Designing a minibinder against acyl carrier protein

The starting design is an 83-residue minibinder that lays its first and third helices against a largely helical face of acyl carrier protein.

Target: MDELKQIFSSVTGMKVEDINDNISRDNNDDVWDSFAHLMLISEIEDKLKIKFTMEEVEGIRNFKQLNDIAAKKRG

Starting design: MEARQIRQAFRRLVRLLRREGLLGAEIEADFEFRPDDSLADLERLLARLVETFRGTPSESIRFLIFDLAHDFERYEERLRRRQ

Predicted complex (target, then binder):
Amino acid sequence: MDELKQIFSSVTGMKVEDINDNISRDNNDDVWDSFAHLMLISEIEDKLKIKFTMEEVEGIRNFKQLNDIAAKKRG
Amino acid sequence: MEARQIRQAFRRLVRLLRREGLLGAEIEADFEFRPDDSLADLERLLARLVETFRGTPSESIRFLIFDLAHDFERYEERLRRRQ
């Protein structure tokens, strides 16, 4: 949880304290656009040693989904 | 978002597509880091991705490319306003 929030904060510029399950690309399209999304996915893959499928990359639209999927892939 | 970061985002998508077996190794070199991309340089890279996947049956690829094109247009608008 905390590591994921720190990566998210680093890529988007959002403060860790403001990151929660309701943060979405729809309500934060200025900081979590498609460029930031691809960088975020790549940083998570590198740091957490997991791999997202293409469908997961496309389908993740909010922090809850991101966190849930990453947790499943970590075991 | 600077031009460098946009190229890097394109490169990360290329690496993902290569991992999925959807692109050959030769294309990745075109997306390597460059310090001085112009807007036209970045536009050319995006156009290459759009054309490569024109007509793809993959809904995920279509949406990802569409999102990139939309946000690139927004980037172009921001640059134009600074003139």
């Amino acid at each position: 949880m905390d590591e994921l929030k720190q990566i998210f904060s680093s890529v988007t510029g959002m403060k860790v304290e403001d990151i929660n399950d309701n943060i979405s690309r729809d309500n934060n399209d200025d900081v979590w656009d498609s460029f930031a999304h691809l960088m975020l996915i790549s940083e998570i893959e590198d740091k957490l040693k997991i791999k997202f499928t293409m469908e997961e990359v496309e389908g993740i639209r909010n922090f809850k989904q991101l966190n849930d999927i990453a947790a499943k892939k970590r075991g | 978002m600077e031009a460098r970061q946009i190229r890097q985002a394109f490169r990360r998508l290329v690496r993902l597509l290569r991992r999925e077996g959807l692109l050959g190794a030769e294309i990745e070199a075109d997306f390597e880091f460059r310090p001085d991309d112009s807007l036209a340089d970045l536009e050319r890279l995006l156009a290459r991705l759009v054309e490569t996947f024109r007509g793809t049956p993959s809904e995920s690829i279509r949406f990802l490319i569409f999102d990139l094109a939309h946000d690139f247009e927004r980037y172009e608008e921001r640059l134009r306003r600074r003139q």

The binder's first helix runs from target F35 past L38 and M39 toward M54. Its third helix also meets F35 and M54, and reaches V57 and E58. Around this nonpolar center, binder R12 pairs with target E43, R19 with E45, and D67 with R25 and R61.

All structures and outcomes here are model predictions, with nothing measured in an experiment. Each variant edits the running best and is compared with it.

Problem: How would S60D+L64A+D71Q change the binder's engagement with the target?

Solution: Predicted engagement weakens greatly. The model cannot place this variant reliably, so only the old contacts can guide us. In the third helix, alanine shortens a leucine that covers target M54, V57 and E58, and D60 puts a negative charge near E58. Q71 replaces an aspartate that hydrogen bonds to target S34. Any of these could contribute.

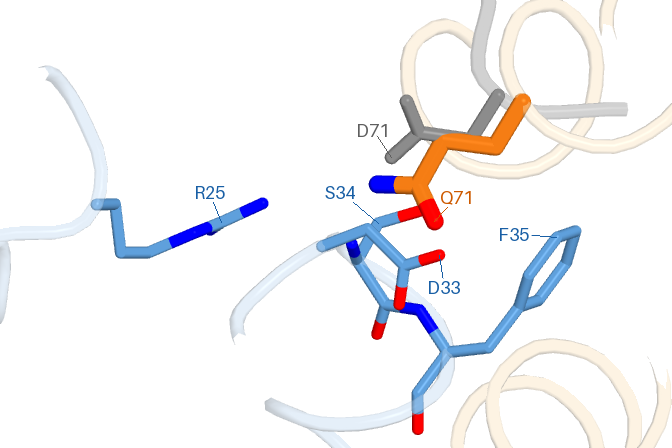
D71Q overlaid on the earlier pose near target R25, D33, S34 and F35, with the old side chain gray, the new one orange and target residues blue. Throughout, dashed lines are the polar contacts of just the one model drawn; some don't hold up in repeat predictions, and the text doesn't count them.

Problem: Does L13I+L17F+R74Q make this binder stickier?

Solution: No, it is predicted to be far less sticky. In the first helix, I13 still meets target L38 and F17 still meets M54. The losses are polar: Q74 gives up the hydrogen bond to the backbone of target D29, and binder D67 loses its salt bridges. New contacts elsewhere, including binder R15 with target D46, apparently do not compensate.

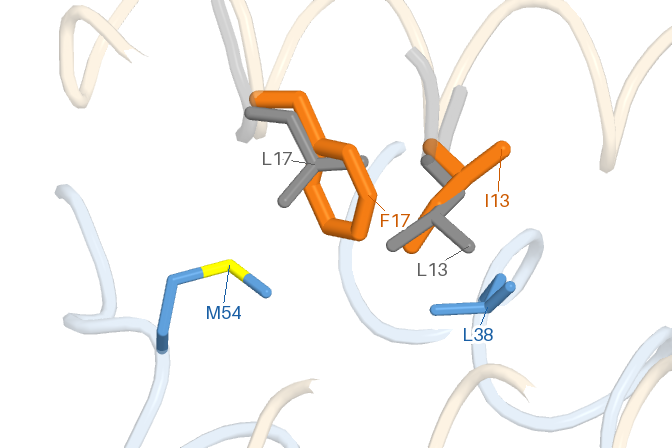
L13I and L17F with target L38 and M54.

Problem: With A9L+L13I+L64R, would the binder hold on more firmly?

Solution: No, the expected hold is far less firm, and no dependable pose emerges. Leucine may crowd the spot where A9 fits against target F35 and L38, while arginine brings charge to the partly nonpolar site of L64. L13I again appears in a poor variant, but its share is unknown.

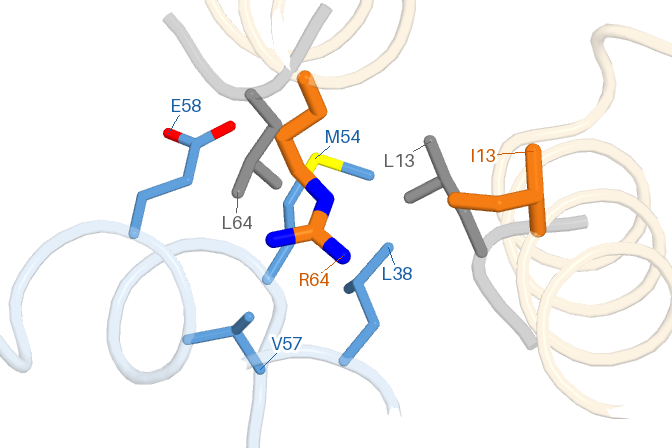
L64R and L13I with target L38, M54, V57 and E58.

Problem: Does R12I+L13F undermine what the running best does well?

Solution: No, it builds on it in the prediction, and this variant becomes the running best. I12 gives up arginine's salt bridge to target E43 and hydrogen bond to the M39 backbone, but keeps touching M39 and S42 and adds L38. The larger F13 spans target L38 and M54, and binder R15 gains a hydrogen bond to target S42. Fuller nonpolar coverage plausibly outweighs the losses, which include some contact with target M54 and V57, though neither edit can be credited alone.

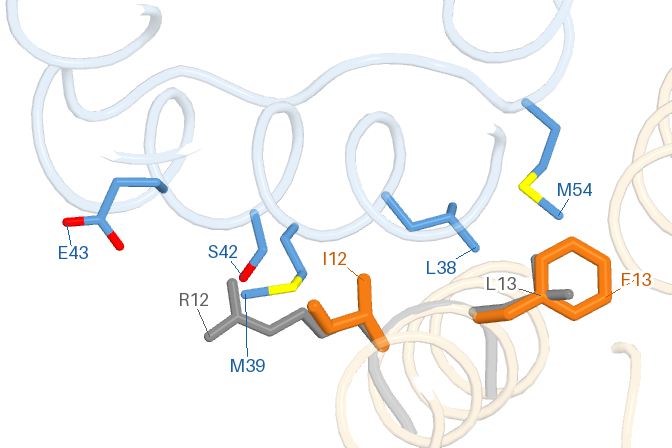
R12I and L13F with target L38, M39, S42, E43 and M54.

Problem: If D67Y+D71Q+F72V went into the binder, would the complex be more or less stable?

Solution: Much less stable, by prediction, with no trustworthy placement. Tyrosine removes the charge that pairs D67 with target R25 and R61, glutamine alters a hydrogen-bonding partner of S34, and valine shrinks a side chain resting on F35. This stretch of the third helix probably loses several supports at once.

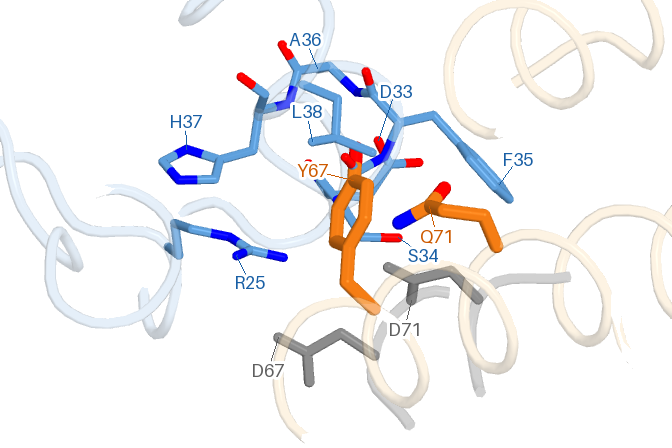
D67Y and D71Q overlaid on the earlier pose near target R25 and D33 through L38.

Problem: How would S60A+F63R change engagement?

Solution: Computed engagement is about unchanged, so the running best stays. A60 touches target E55 and E58 as serine does, and R63 lies against E58 without forming a salt bridge. These third-helix positions seem tolerant, and losing the link between binder D67 and target R25 has no evident cost.

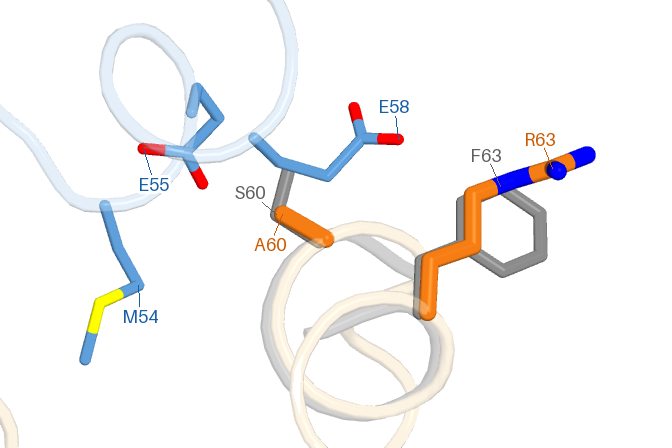
S60A and F63R with target M54, E55 and E58.

Problem: Does R19E+L68W+R74K make the binder stickier?

Solution: No, the model makes it much less sticky. E19 pairs with target K51 but abandons arginine's salt bridge to E45 and hydrogen bond to the F52 backbone. K74 switches from target D29 to D33. W68 adds target S34 to its F35 and L38 contacts, yet binder I12 slips off M39 and L64 off V57. The bulky ring may shift the fit, so new contacts need not mean improvement.

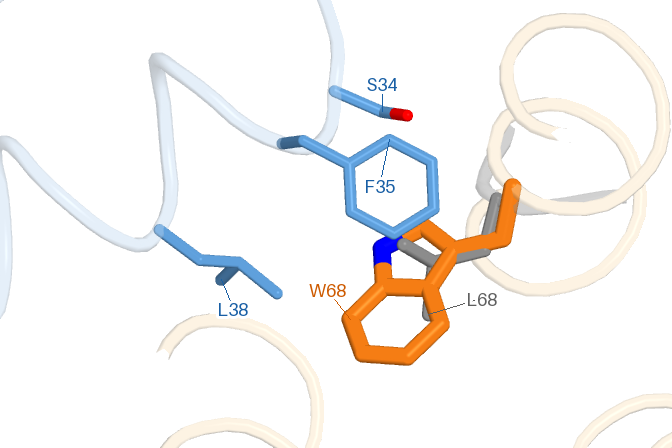
L68W with target S34, F35 and L38.

Problem: With I6F+R15M, would the binder hold on more firmly?

Solution: No, less firmly, according to the model. F6 meets target F35 just as isoleucine does, gaining no partner. Further along the first helix, M15 cannot supply arginine's hydrogen bond to target S42 and finds no lasting contact, which may explain the decline.

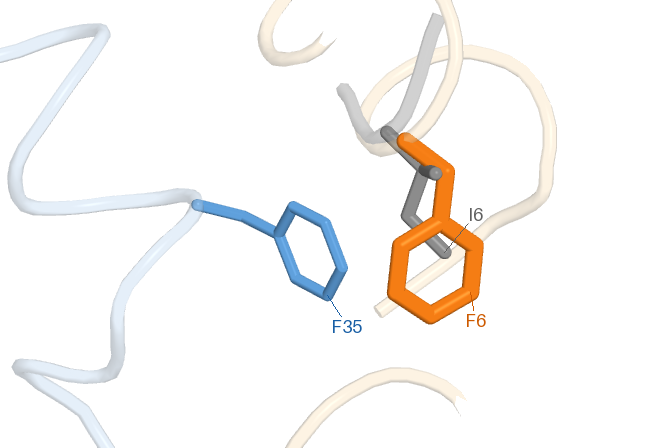
I6F with target F35.

Problem: Does I12L+F63N+L64G undermine the running best?

Solution: Yes, it badly undermines predicted binding. L12 retains target L38, M39 and S42, but N63 and G64 only graze E58. Glycine leaves target M54 and V57 without the leucine's cover and tends to loosen helices, making L64G the likeliest cause.

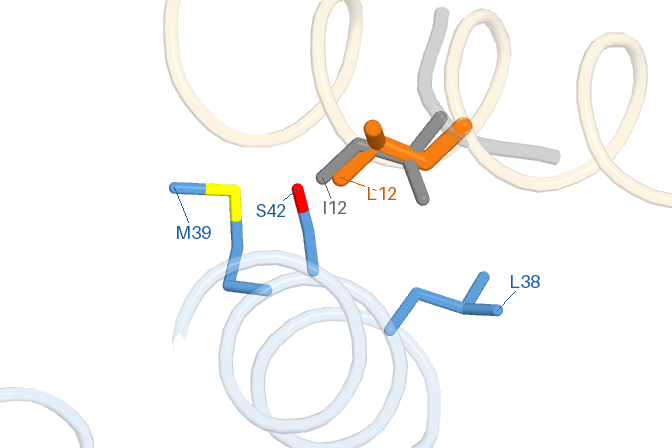
I12L with target L38, M39 and S42.

Problem: If R15N+I61Y+L64E went in, would the complex be more or less stable?

Solution: The modelled complex is far less stable. The short N15 loses the bond to target S42, and Y61 merely brushes E58, where isoleucine brushes M54. E64 gains a salt bridge to target R25 and keeps M54 and E58, but loses V57. A charged group seems a poor substitute for leucine here, even with a partner.

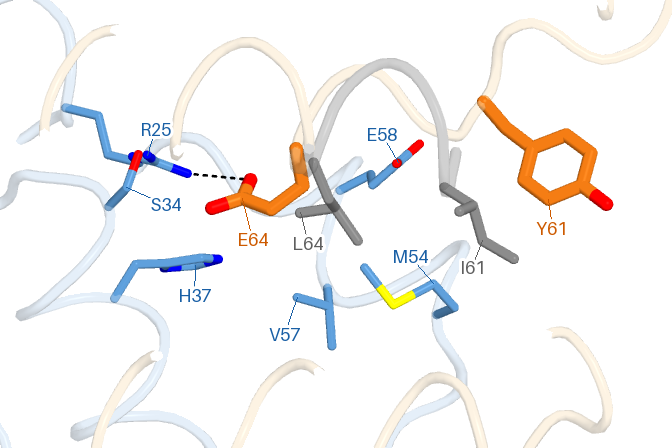
L64E and I61Y with target R25, S34, H37, M54, V57 and E58.

Problem: How would I12P+D67A change engagement?

Solution: It sharply weakens predicted engagement. P12 keeps target L38 and S42 but loses M39, and proline probably distorts the first helix. A67 retains its backbone hydrogen bond to target S34 but cannot pair with R25 or R61. The two effects cannot be separated.

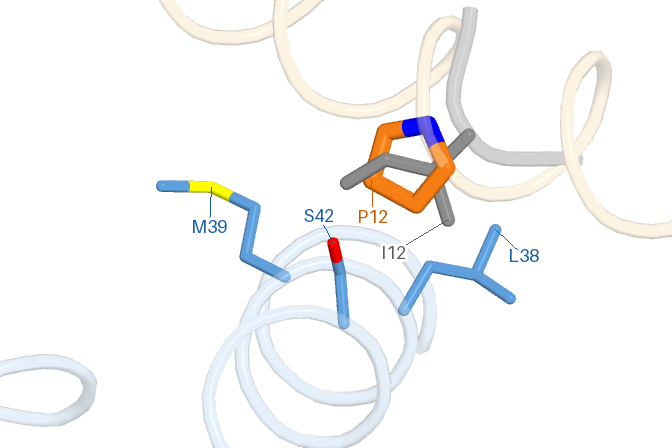
I12P with target L38, M39 and S42.

Problem: Does L68S+F72Q make the binder stickier?

Solution: No, it is expected to be far less sticky, and its position on the target becomes uncertain. Both original side chains rest on target F35, and L68 also reaches L38. Polar replacements probably leave this greasy patch poorly covered.

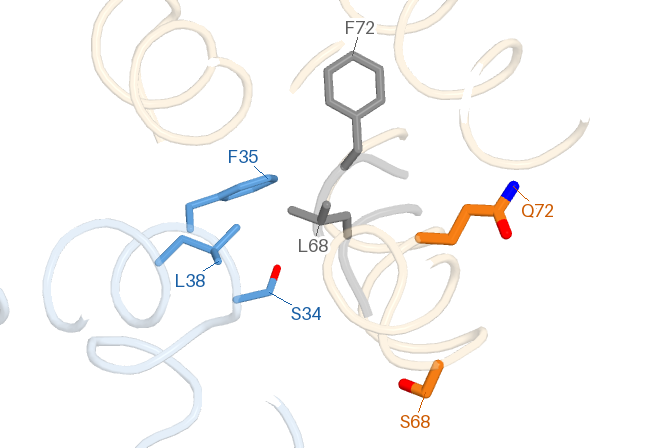
L68S and F72Q overlaid on the earlier pose near target S34, F35 and L38.

Problem: With Q5F+F13Y, would the binder hold on more firmly?

Solution: No, the predicted hold is less firm. F5 extends glutamine's contact with target M39 to F35 and A36, and Y13 keeps L38 and M54. The contacts do not explain the decline, though tyrosine's hydroxyl may be costly to bury.

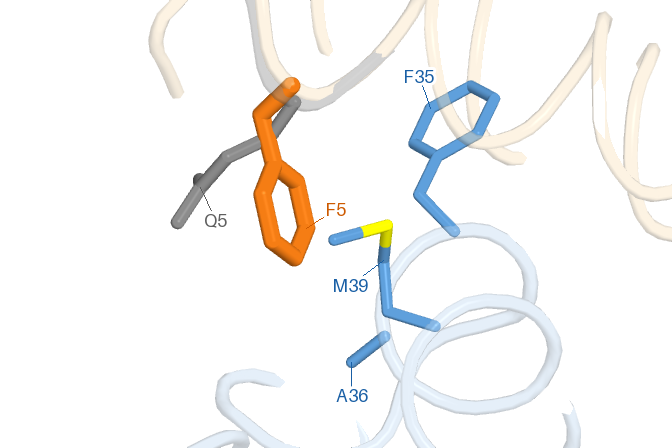
Q5F with target F35, A36 and M39.

Problem: Does E20I+F63P undermine the running best?

Solution: Yes, computed binding suffers. I20 still meets target M54 and P63 still meets E58, so the partners offer no explanation. Since position 63 accepts arginine, proline's strain on the third helix is a reasonable suspect.

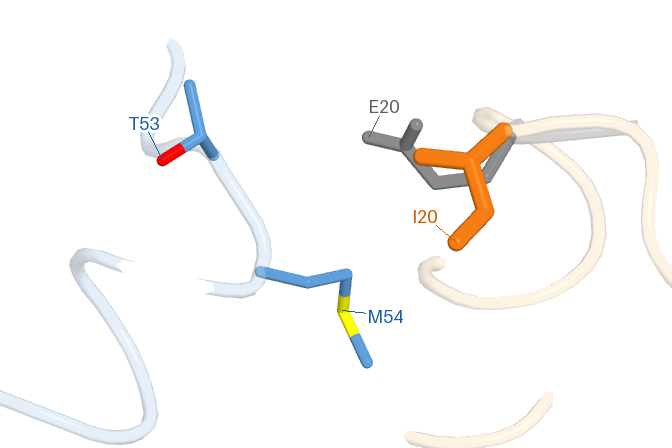
E20I with target T53 and M54.

Problem: If F10L+E26S+I61V went in, would the complex be more or less stable?

Solution: More stable in the model, and this variant becomes the running best. V61 settles against target M54, which isoleucine only grazes. L10 drops a faint contact with target F35, and loop position 26 has no steady partner before or after. Binder E20 regains a hydrogen bond to the target M54 backbone and L68 reaches S34, although D67 loses R25. Smaller side chains may let the helices seat better, but no edit is isolated.

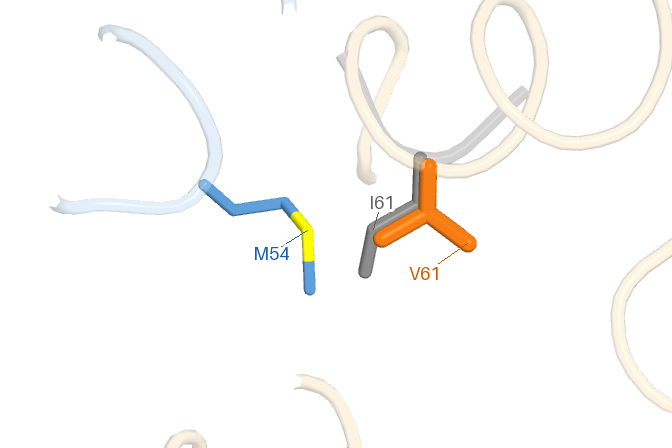
I61V with target M54.

Problem: How would S60A+F63H change engagement?

Solution: It leaves predicted engagement about the same, and the edits are not kept. A60 preserves contact with target M54, E55 and E58. H63 adds a hydrogen bond to E58 without clear benefit, perhaps because water serves that glutamate equally well.

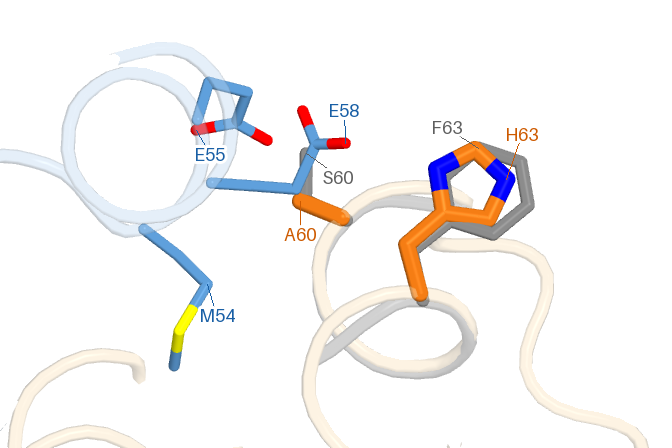
S60A and F63H with target M54, E55 and E58.

The best design overall carries F10L+R12I+L13F+E26S+I61V. It has a confidently modelled interface and is predicted to bind far better than the start.

Final design: MEARQIRQALRIFVRLLRREGLLGASIEADFEFRPDDSLADLERLLARLVETFRGTPSESVRFLIFDLAHDFERYEERLRRRQ

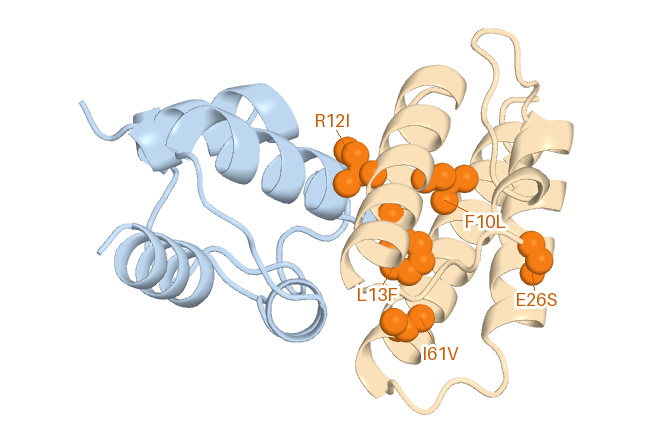
The final complex, with the target pale blue, the binder pale orange and side chains that differ from the start as orange spheres.

The predictions favor well-fitted nonpolar coverage of target F35, L38, M39, M54 and V57. On the binder, that means I12 and F13 over L38, I6, A9, L68 and F72 around F35, and L16, L17, V61 and L64 around M54. At the rim, they favor keeping binder R15 for target S42, R19 for E45, R74 for D29, and D67 and D71 beside S34. Binder position 60 accepts alanine, and 63 accepts arginine or histidine.

The predictions disfavor variants with proline in the contacting helices, small or charged residues at binder position 64, or polar residues at 68 and 72. Because edits come in groups, these lessons are inferences, but extra bulk or a new salt bridge does not by itself improve predicted binding.